Improving a nanobody against dephospho-CoA kinase

The target is dephospho-CoA kinase from Pseudomonadota: MLRIGLTGGIGSGKSLVCDLFAAHGVPVIDSDAIAREIVAPGSELAEAVIREFGESFRDVTTGGLDRKGLRRLVFANSQARHRLEAMLHPKIVHELSRRQTGVGAPYCILSIPLLVESGLQDQVDRILVIDCPEASQVERVMHRDGVSRQETQAILASQASRDERLAHADDVIDNSGPPGDLDDQVAELHRKYLELAADGKR

The starting nanobody, numbered sequentially, is: QVQLQESGGGLVQAGGSLRLSCKASGITDTFPKMTWYRQAPGKERELVALIFLNGFIYTVDSVKGRFTISRDNVQNTVYLEMNNLKPEDTAVYYCNARHNGRRRNYWGQGTQVTVSS

Backbone model:
Amino acid sequence: MLRIGLTGGIGSGKSLVCDLFAAHGVPVIDSDAIAREIVAPGSELAEAVIREFGESFRDVTTGGLDRKGLRRLVFANSQARHRLEAMLHPKIVHELSRRQTGVGAPYCILSIPLLVESGLQDQVDRILVIDCPEASQVERVMHRDGVSRQETQAILASQASRDERLAHADDVIDNSGPPGDLDDQVAELHRKYLELAADGKR
Amino acid sequence: QVQLQESGGGLVQAGGSLRLSCKASGITDTFPKMTWYRQAPGKERELVALIFLNGFIYTVDSVKGRFTISRDNVQNTVYLEMNNLKPEDTAVYYCNARHNGRRRNYWGQGTQVTVSS
């Protein structure tokens, strides 16, 4: 099965593109969904994270991880971010691999927003970058998440640059125009990935 | 075997123009992505521009509006039109091409561009 790593900067439109591939019947495995599931309240990993970072990161309402508090810490502190990633990364990689077992499709999408930053290139066969101008990223994130421009720009600065992502890309979807322009690009890539998957079977 | 050959470098005065070429040989297919990089003395190699077979083009901000990338798929050649050259554009320019994803990544030997003030 051919593995397509789908990535892009915050606010680039990864979810919309994943939905379009799914509409073609393509399996999509979402690493952000995995990350949320593996730290669900009561999970061994949530308890391990709370033990590592302190009980102040326990949400008194749910008894689980205070995700907002931890997000603020790792946003402001790169060492804390690396420590948290080191705890989550092995579990996310394991779960990505496990969810591919028994999938009978020619290819799948692995949606990995931090693919370049986390060095996960070895988990995929091709890298698909969803690209848009940084101004579009900023405005979309501010509206979607209700965060300030300053907070959004700091998140962009912590991620791989547009240059770095495109240098790693094997394929690109251009999301600089109207959303309707994505349908044709996804359809074209879908045909290409079916052909690449078939050539690998020989 | 696949080989990339850059040409078109040289010495030019500030405000001048050059056209770099990179011809691919030893391949029967077109490359999905072709890229120009540059490396100035004492600096790391940096992206300049890239072009995909579907026509998508990206040019880094420092040269946007001055440099134009294009390709000729019949001749398997990528070009870099460099206008309004500045002394900070002085570098060895490298051509890069990718085939079958990240596993087949080819580099040329580079061509020197020197811009005098």

All structures and binding outcomes here are computed, not measured.

The first mutant carries G101V in CDR3, where the glycine only grazes the target's R126 and D170. It is predicted to bind about as well as the starting design, which remains the parent. The valine reaches the target's R202, but contact with this terminal residue apparently adds little.

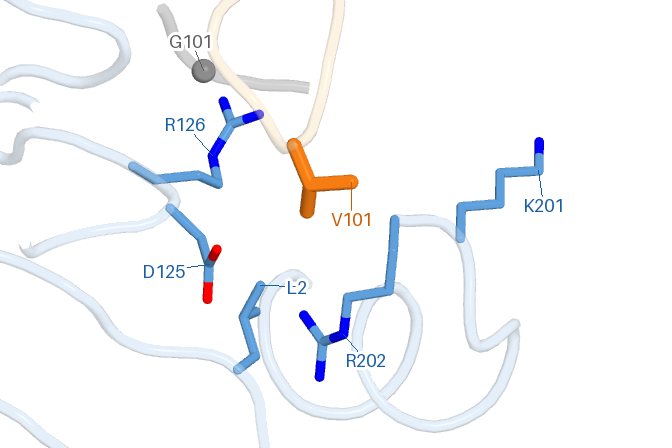
G101V, with the old binder overlaid on the new pose, shows the old residue in gray, the new in orange, and target residues including R126 and R202 in blue. Only one of the repeated predictions is pictured each time, with dashes for its possible hydrogen bonds; only those that persist from model to model count as bonds in the text.

F56W enlarges a CDR2 ring that rests against the target's D131, L166, V172 and D174. This mutation is expected to make binding much weaker, and it is dropped. The tryptophan still touches L166 and V172 and forms a hydrogen bond to D174, but loses D131. The larger ring probably fits too poorly for the new bond to compensate.

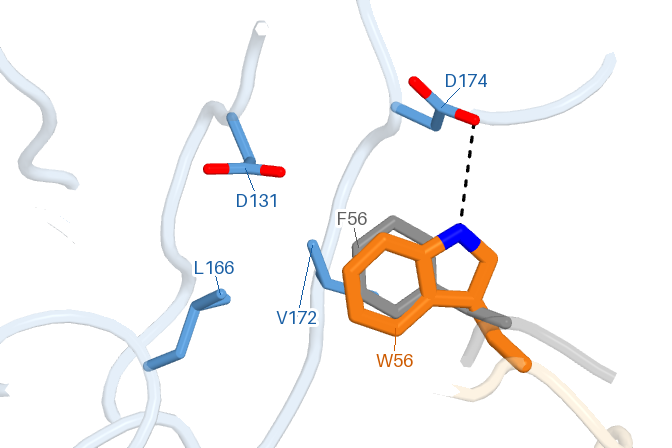
F56W is shown with target residues D131, L166, V172 and D174.

N54G removes a CDR2 side chain that just brushes the target's V172. The predicted effect is a looser hold, so N54 stays. The glycine makes no consistent contact with the target. So small a loss hardly explains the result, although glycine may make the loop more flexible and thus costlier to fix in place.

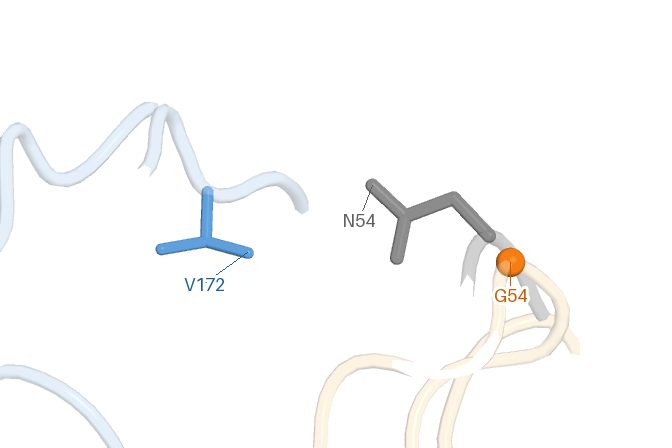
N54G is shown beside the target's V172.

K33M replaces a CDR1 lysine that donates hydrogen bonds to the target backbone at L166, A167 and A169. Set against the parent, the mutant is far inferior in predicted binding and is discarded. It cannot be placed reliably on the target. Methionine is similar in length but lacks the ammonium group, which likely anchors the binder to carbonyl oxygens at the end of a target helix.

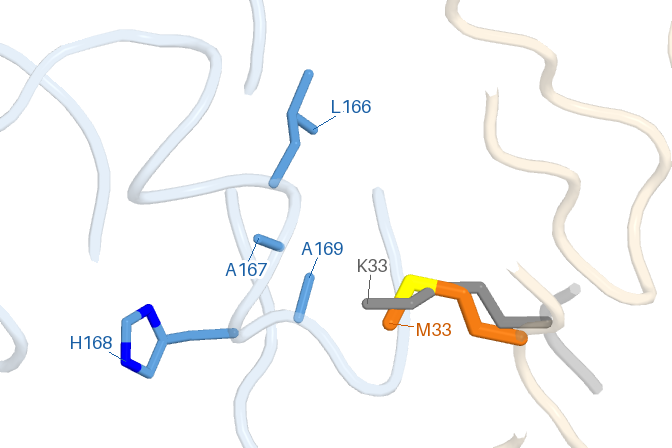
K33M is shown with target residues L166, A167, H168 and A169.

F52W alters a CDR2 phenylalanine lying against the target's A169, D171 and V172. The mutation sharply weakens predicted affinity, and the parent is retained. No dependable bound arrangement emerges, which suggests that this site cannot accommodate the bulkier double ring.

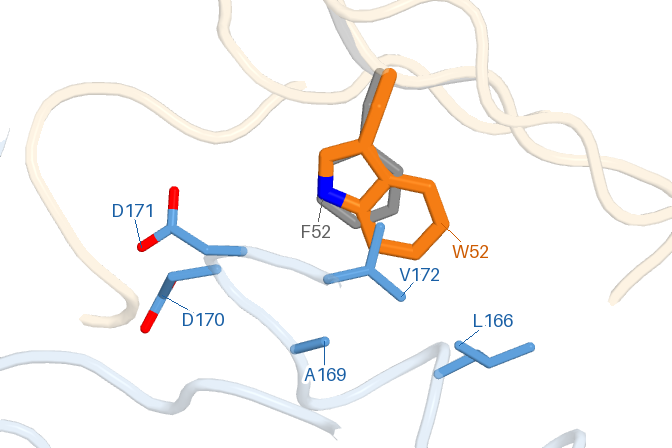
F52W is shown with the target's L166 and A169 through V172.

F56Y adds a hydroxyl to the ring that meets the target's D131, L166, V172 and D174. This mutant is predicted to bind better and becomes the parent. The tyrosine forms a hydrogen bond to D131 while staying against V172 and D174. It probably succeeds by preserving the shape of phenylalanine and offering a donor to a nearby carboxylate.

Other contacts shift too and may contribute. The binder's P32 and F52 gain packing against the target's D170 and L166, respectively, and its H99 forms a hydrogen bond to the target's R126. The binder's R98 loses its salt bridge to D170.

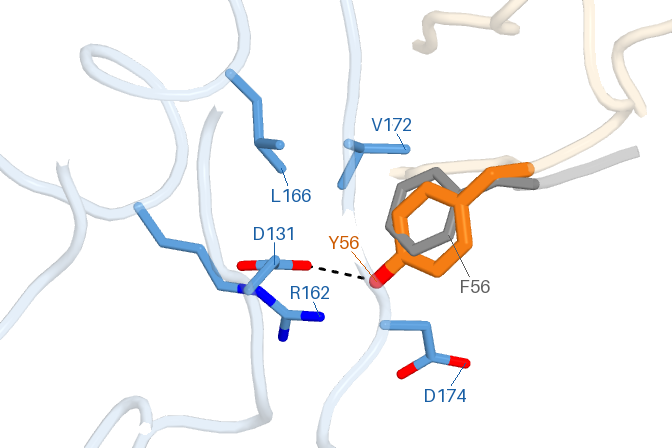
F56Y is shown with target residues D131, R162, L166, V172 and D174.

Y56L puts a branched aliphatic side chain in place of that tyrosine, which bonds to the target's D131 and covers V172 and D174. Binding is expected to become much weaker, so Y56 is kept. The mutant has no well-defined position on the target. Leucine lacks both the hydroxyl and the flat face, and together with the tryptophan result this points to a preference for a single aromatic ring.

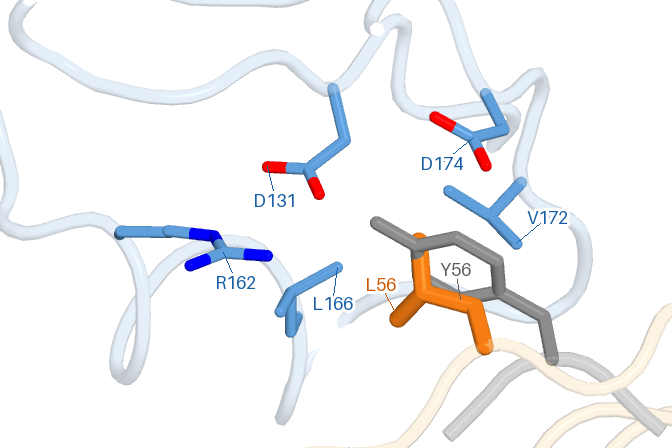
Y56L is shown with target residues D131, R162, L166, V172 and D174.

F52R introduces a positive charge where the phenylalanine now touches the target's L166, A169, D170, D171 and V172. The modelled hold on the target is far looser, and the mutation is rejected. No convincing complex is found. Despite the two aspartates, the site seems to need nonpolar packing more than an opposite charge.

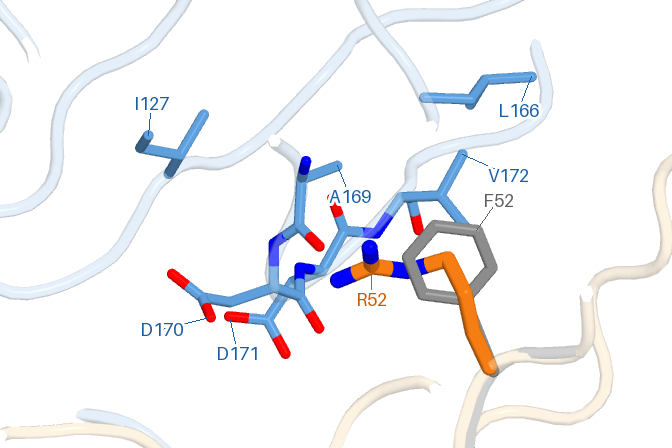
F52R is overlaid on the parent's pose, with the target's I127, L166 and A169 through V172.

F52L substitutes a smaller hydrophobic side chain for the same ring, which spans the target's L166 and A169 through V172. Its computed binding is far inferior to the parent's, so F52 remains. Leucine reaches only D171 and V172. The binder's R98 regains its salt bridge, while its P32, H99 and N100 lose contacts. With larger, charged and smaller replacements all faring badly, the site probably depends on the particular shape of phenylalanine.

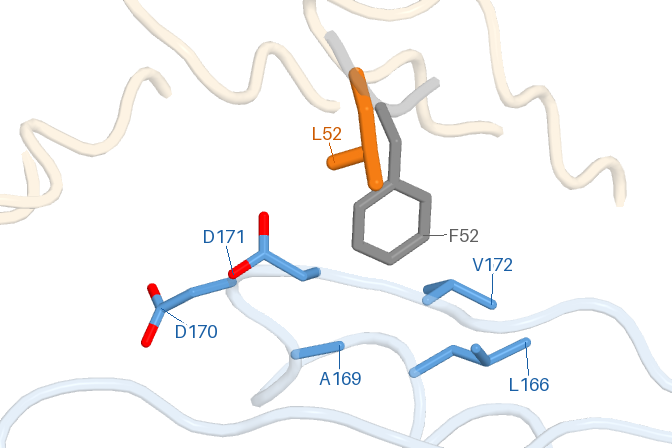
F52L is shown with the target's L166 and A169 through V172.

N100D places an acid in CDR3. The asparagine forms hydrogen bonds to the target backbone at Q121 and V124, leans on the target's I127, and bonds to the target's D170 through its own backbone. The mutation weakens predicted affinity and is not kept. Aspartate trades these contacts for a salt bridge to the target's R126, and neighboring binder residues both gain and lose contacts. Its side chain cannot donate hydrogen bonds, and its charge may be unwelcome on this largely acidic surface.

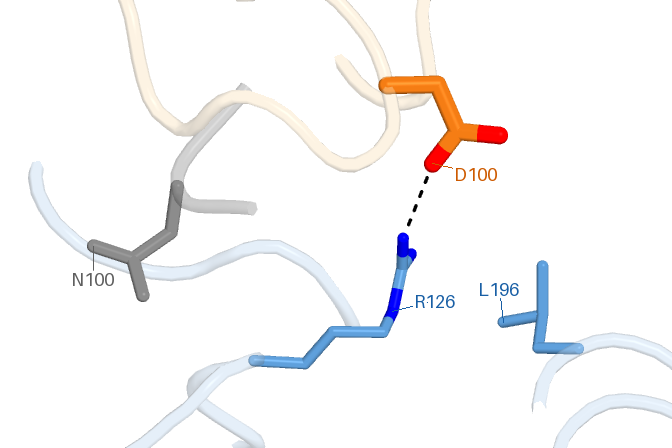
N100D is shown with the target's R126 and L196, the old binder overlaid on the new pose.

Y58H changes a CDR2 tyrosine that lies against the target's R162, D163 and L166 and forms a hydrogen bond to D163. The mutant is predicted to bind better and becomes the parent, carrying F56Y with it. Histidine retains the bond to D163 and the packing against R162 and L166.

Elsewhere, the binder's Y56 and V60 settle against the target's D131 and D163, respectively, and its R98 bonds to the target backbone at H168. The binder's P32, H99 and N100 lose contacts. The shorter side chain may let the CDR2 face seat more closely.

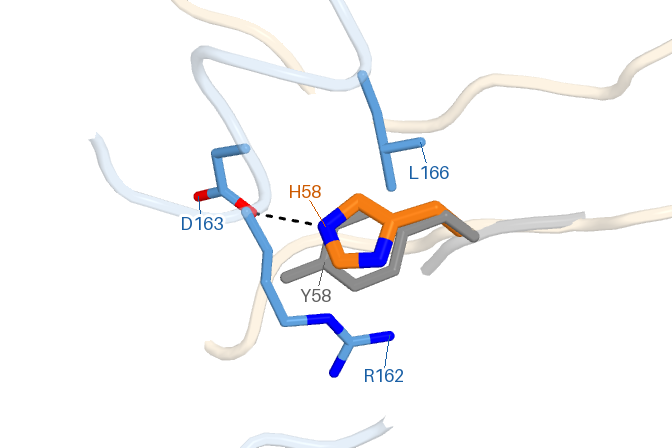
Y58H is shown with target residues R162, D163 and L166.

N100D is now made in this new parent, where the asparagine only skims the target's R126, K192 and L196. Adding it is expected to weaken binding, and N100 stays. Aspartate again pairs with R126, while the binder's R98 loses packing against the target's D170 and its R103 loses contact with the target's Q121. Since the asparagine has little to lose here, the shared cause may be a negative charge that unsettles the arginine-rich loop beside an acidic surface.

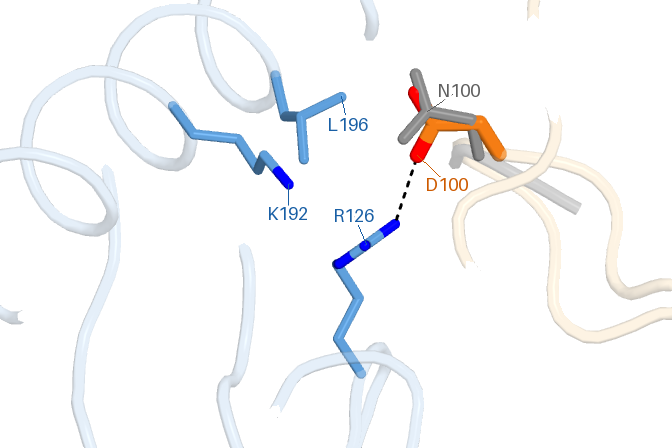
N100D is shown with target residues R126, K192 and L196.

L50F enlarges a CDR2 leucine that contacts the target's L166. The predicted hold is much looser, so the parent stands. The mutant's placement on the target is uncertain. A rigid ring probably crowds the space around L166, which the binder's F52 and H58 also touch.

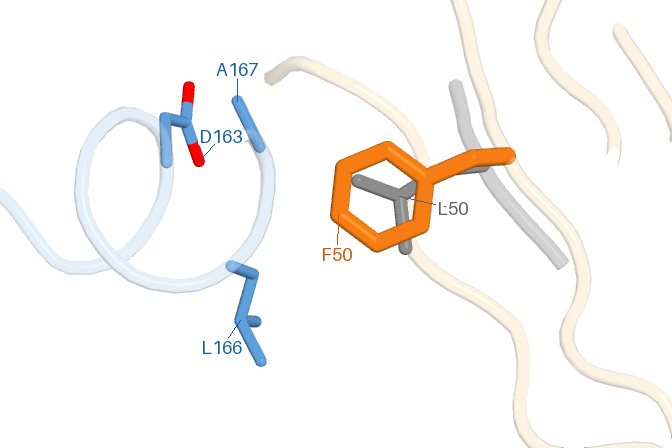
L50F is shown with target residues D163, L166 and A167.

G101R adds a long, basic side chain where glycine lightly touches the target's R126. In predicted binding the mutant is about level with the parent, and it is not adopted. The arginine reaches the target's D199, while the binder's R103 loses contact with the target's I127. As with valine, touching the target's C-terminal tail seems to bring no net benefit.

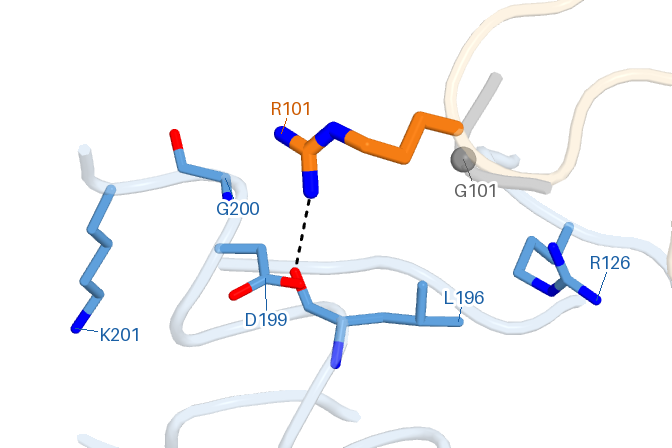
G101R is shown with target residues including R126, L196 and D199.

P32A replaces a CDR1 proline in glancing contact with the target's R126, D170, D171 and K192. It leaves predicted affinity essentially as is, and the parent is kept. Alanine still grazes R126 and D170. The binder's N100 gains a hydrogen bond to K192, and its R103 loses the target's I127. The proline ring appears to matter little.

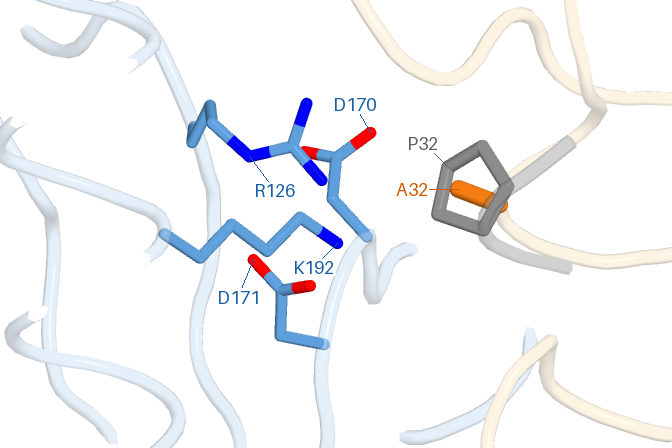
P32A is shown with target residues R126, D170, D171 and K192.

The best design combines F56Y and Y58H. It has a confidently modelled interface and is predicted to bind far better than the starting nanobody.

Its sequence is: QVQLQESGGGLVQAGGSLRLSCKASGITDTFPKMTWYRQAPGKERELVALIFLNGYIHTVDSVKGRFTISRDNVQNTVYLEMNNLKPEDTAVYYCNARHNGRRRNYWGQGTQVTVSS

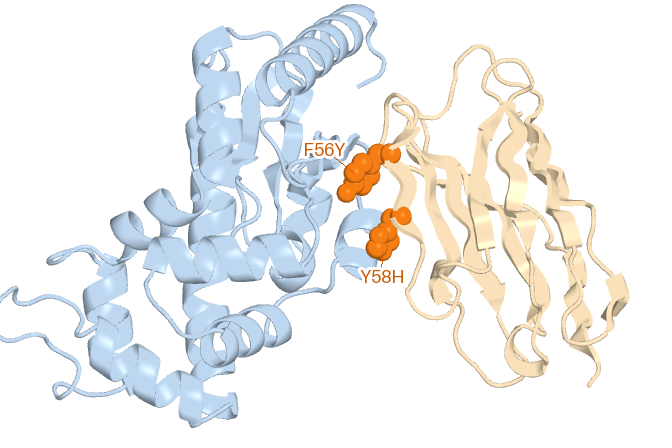
The final complex shows the target in pale blue, the binder in pale orange, and the F56Y and Y58H side chains as orange spheres.

The predictions favor a binder that fits closely around the target's L166 and V172 and offers hydrogen bond donors to the surrounding oxygens. On the binder, this means lysine at 33 for the backbone carbonyls, leucine at 50 and phenylalanine at 52 for packing, tyrosine at 56 for the target's D131, and histidine at 58 for its D163. The binder's R98 and R103 add salt bridges to the target's D170 and D122, though neither is tested by mutation.

The predictions disfavor larger rings at binder positions 50, 52 and 56, loss of the ring at 52 or 56, loss of the ammonium group at 33, glycine at 54 and aspartate at 100. Positions 32 and 101 tolerate the mutations tried but offer no predicted gain.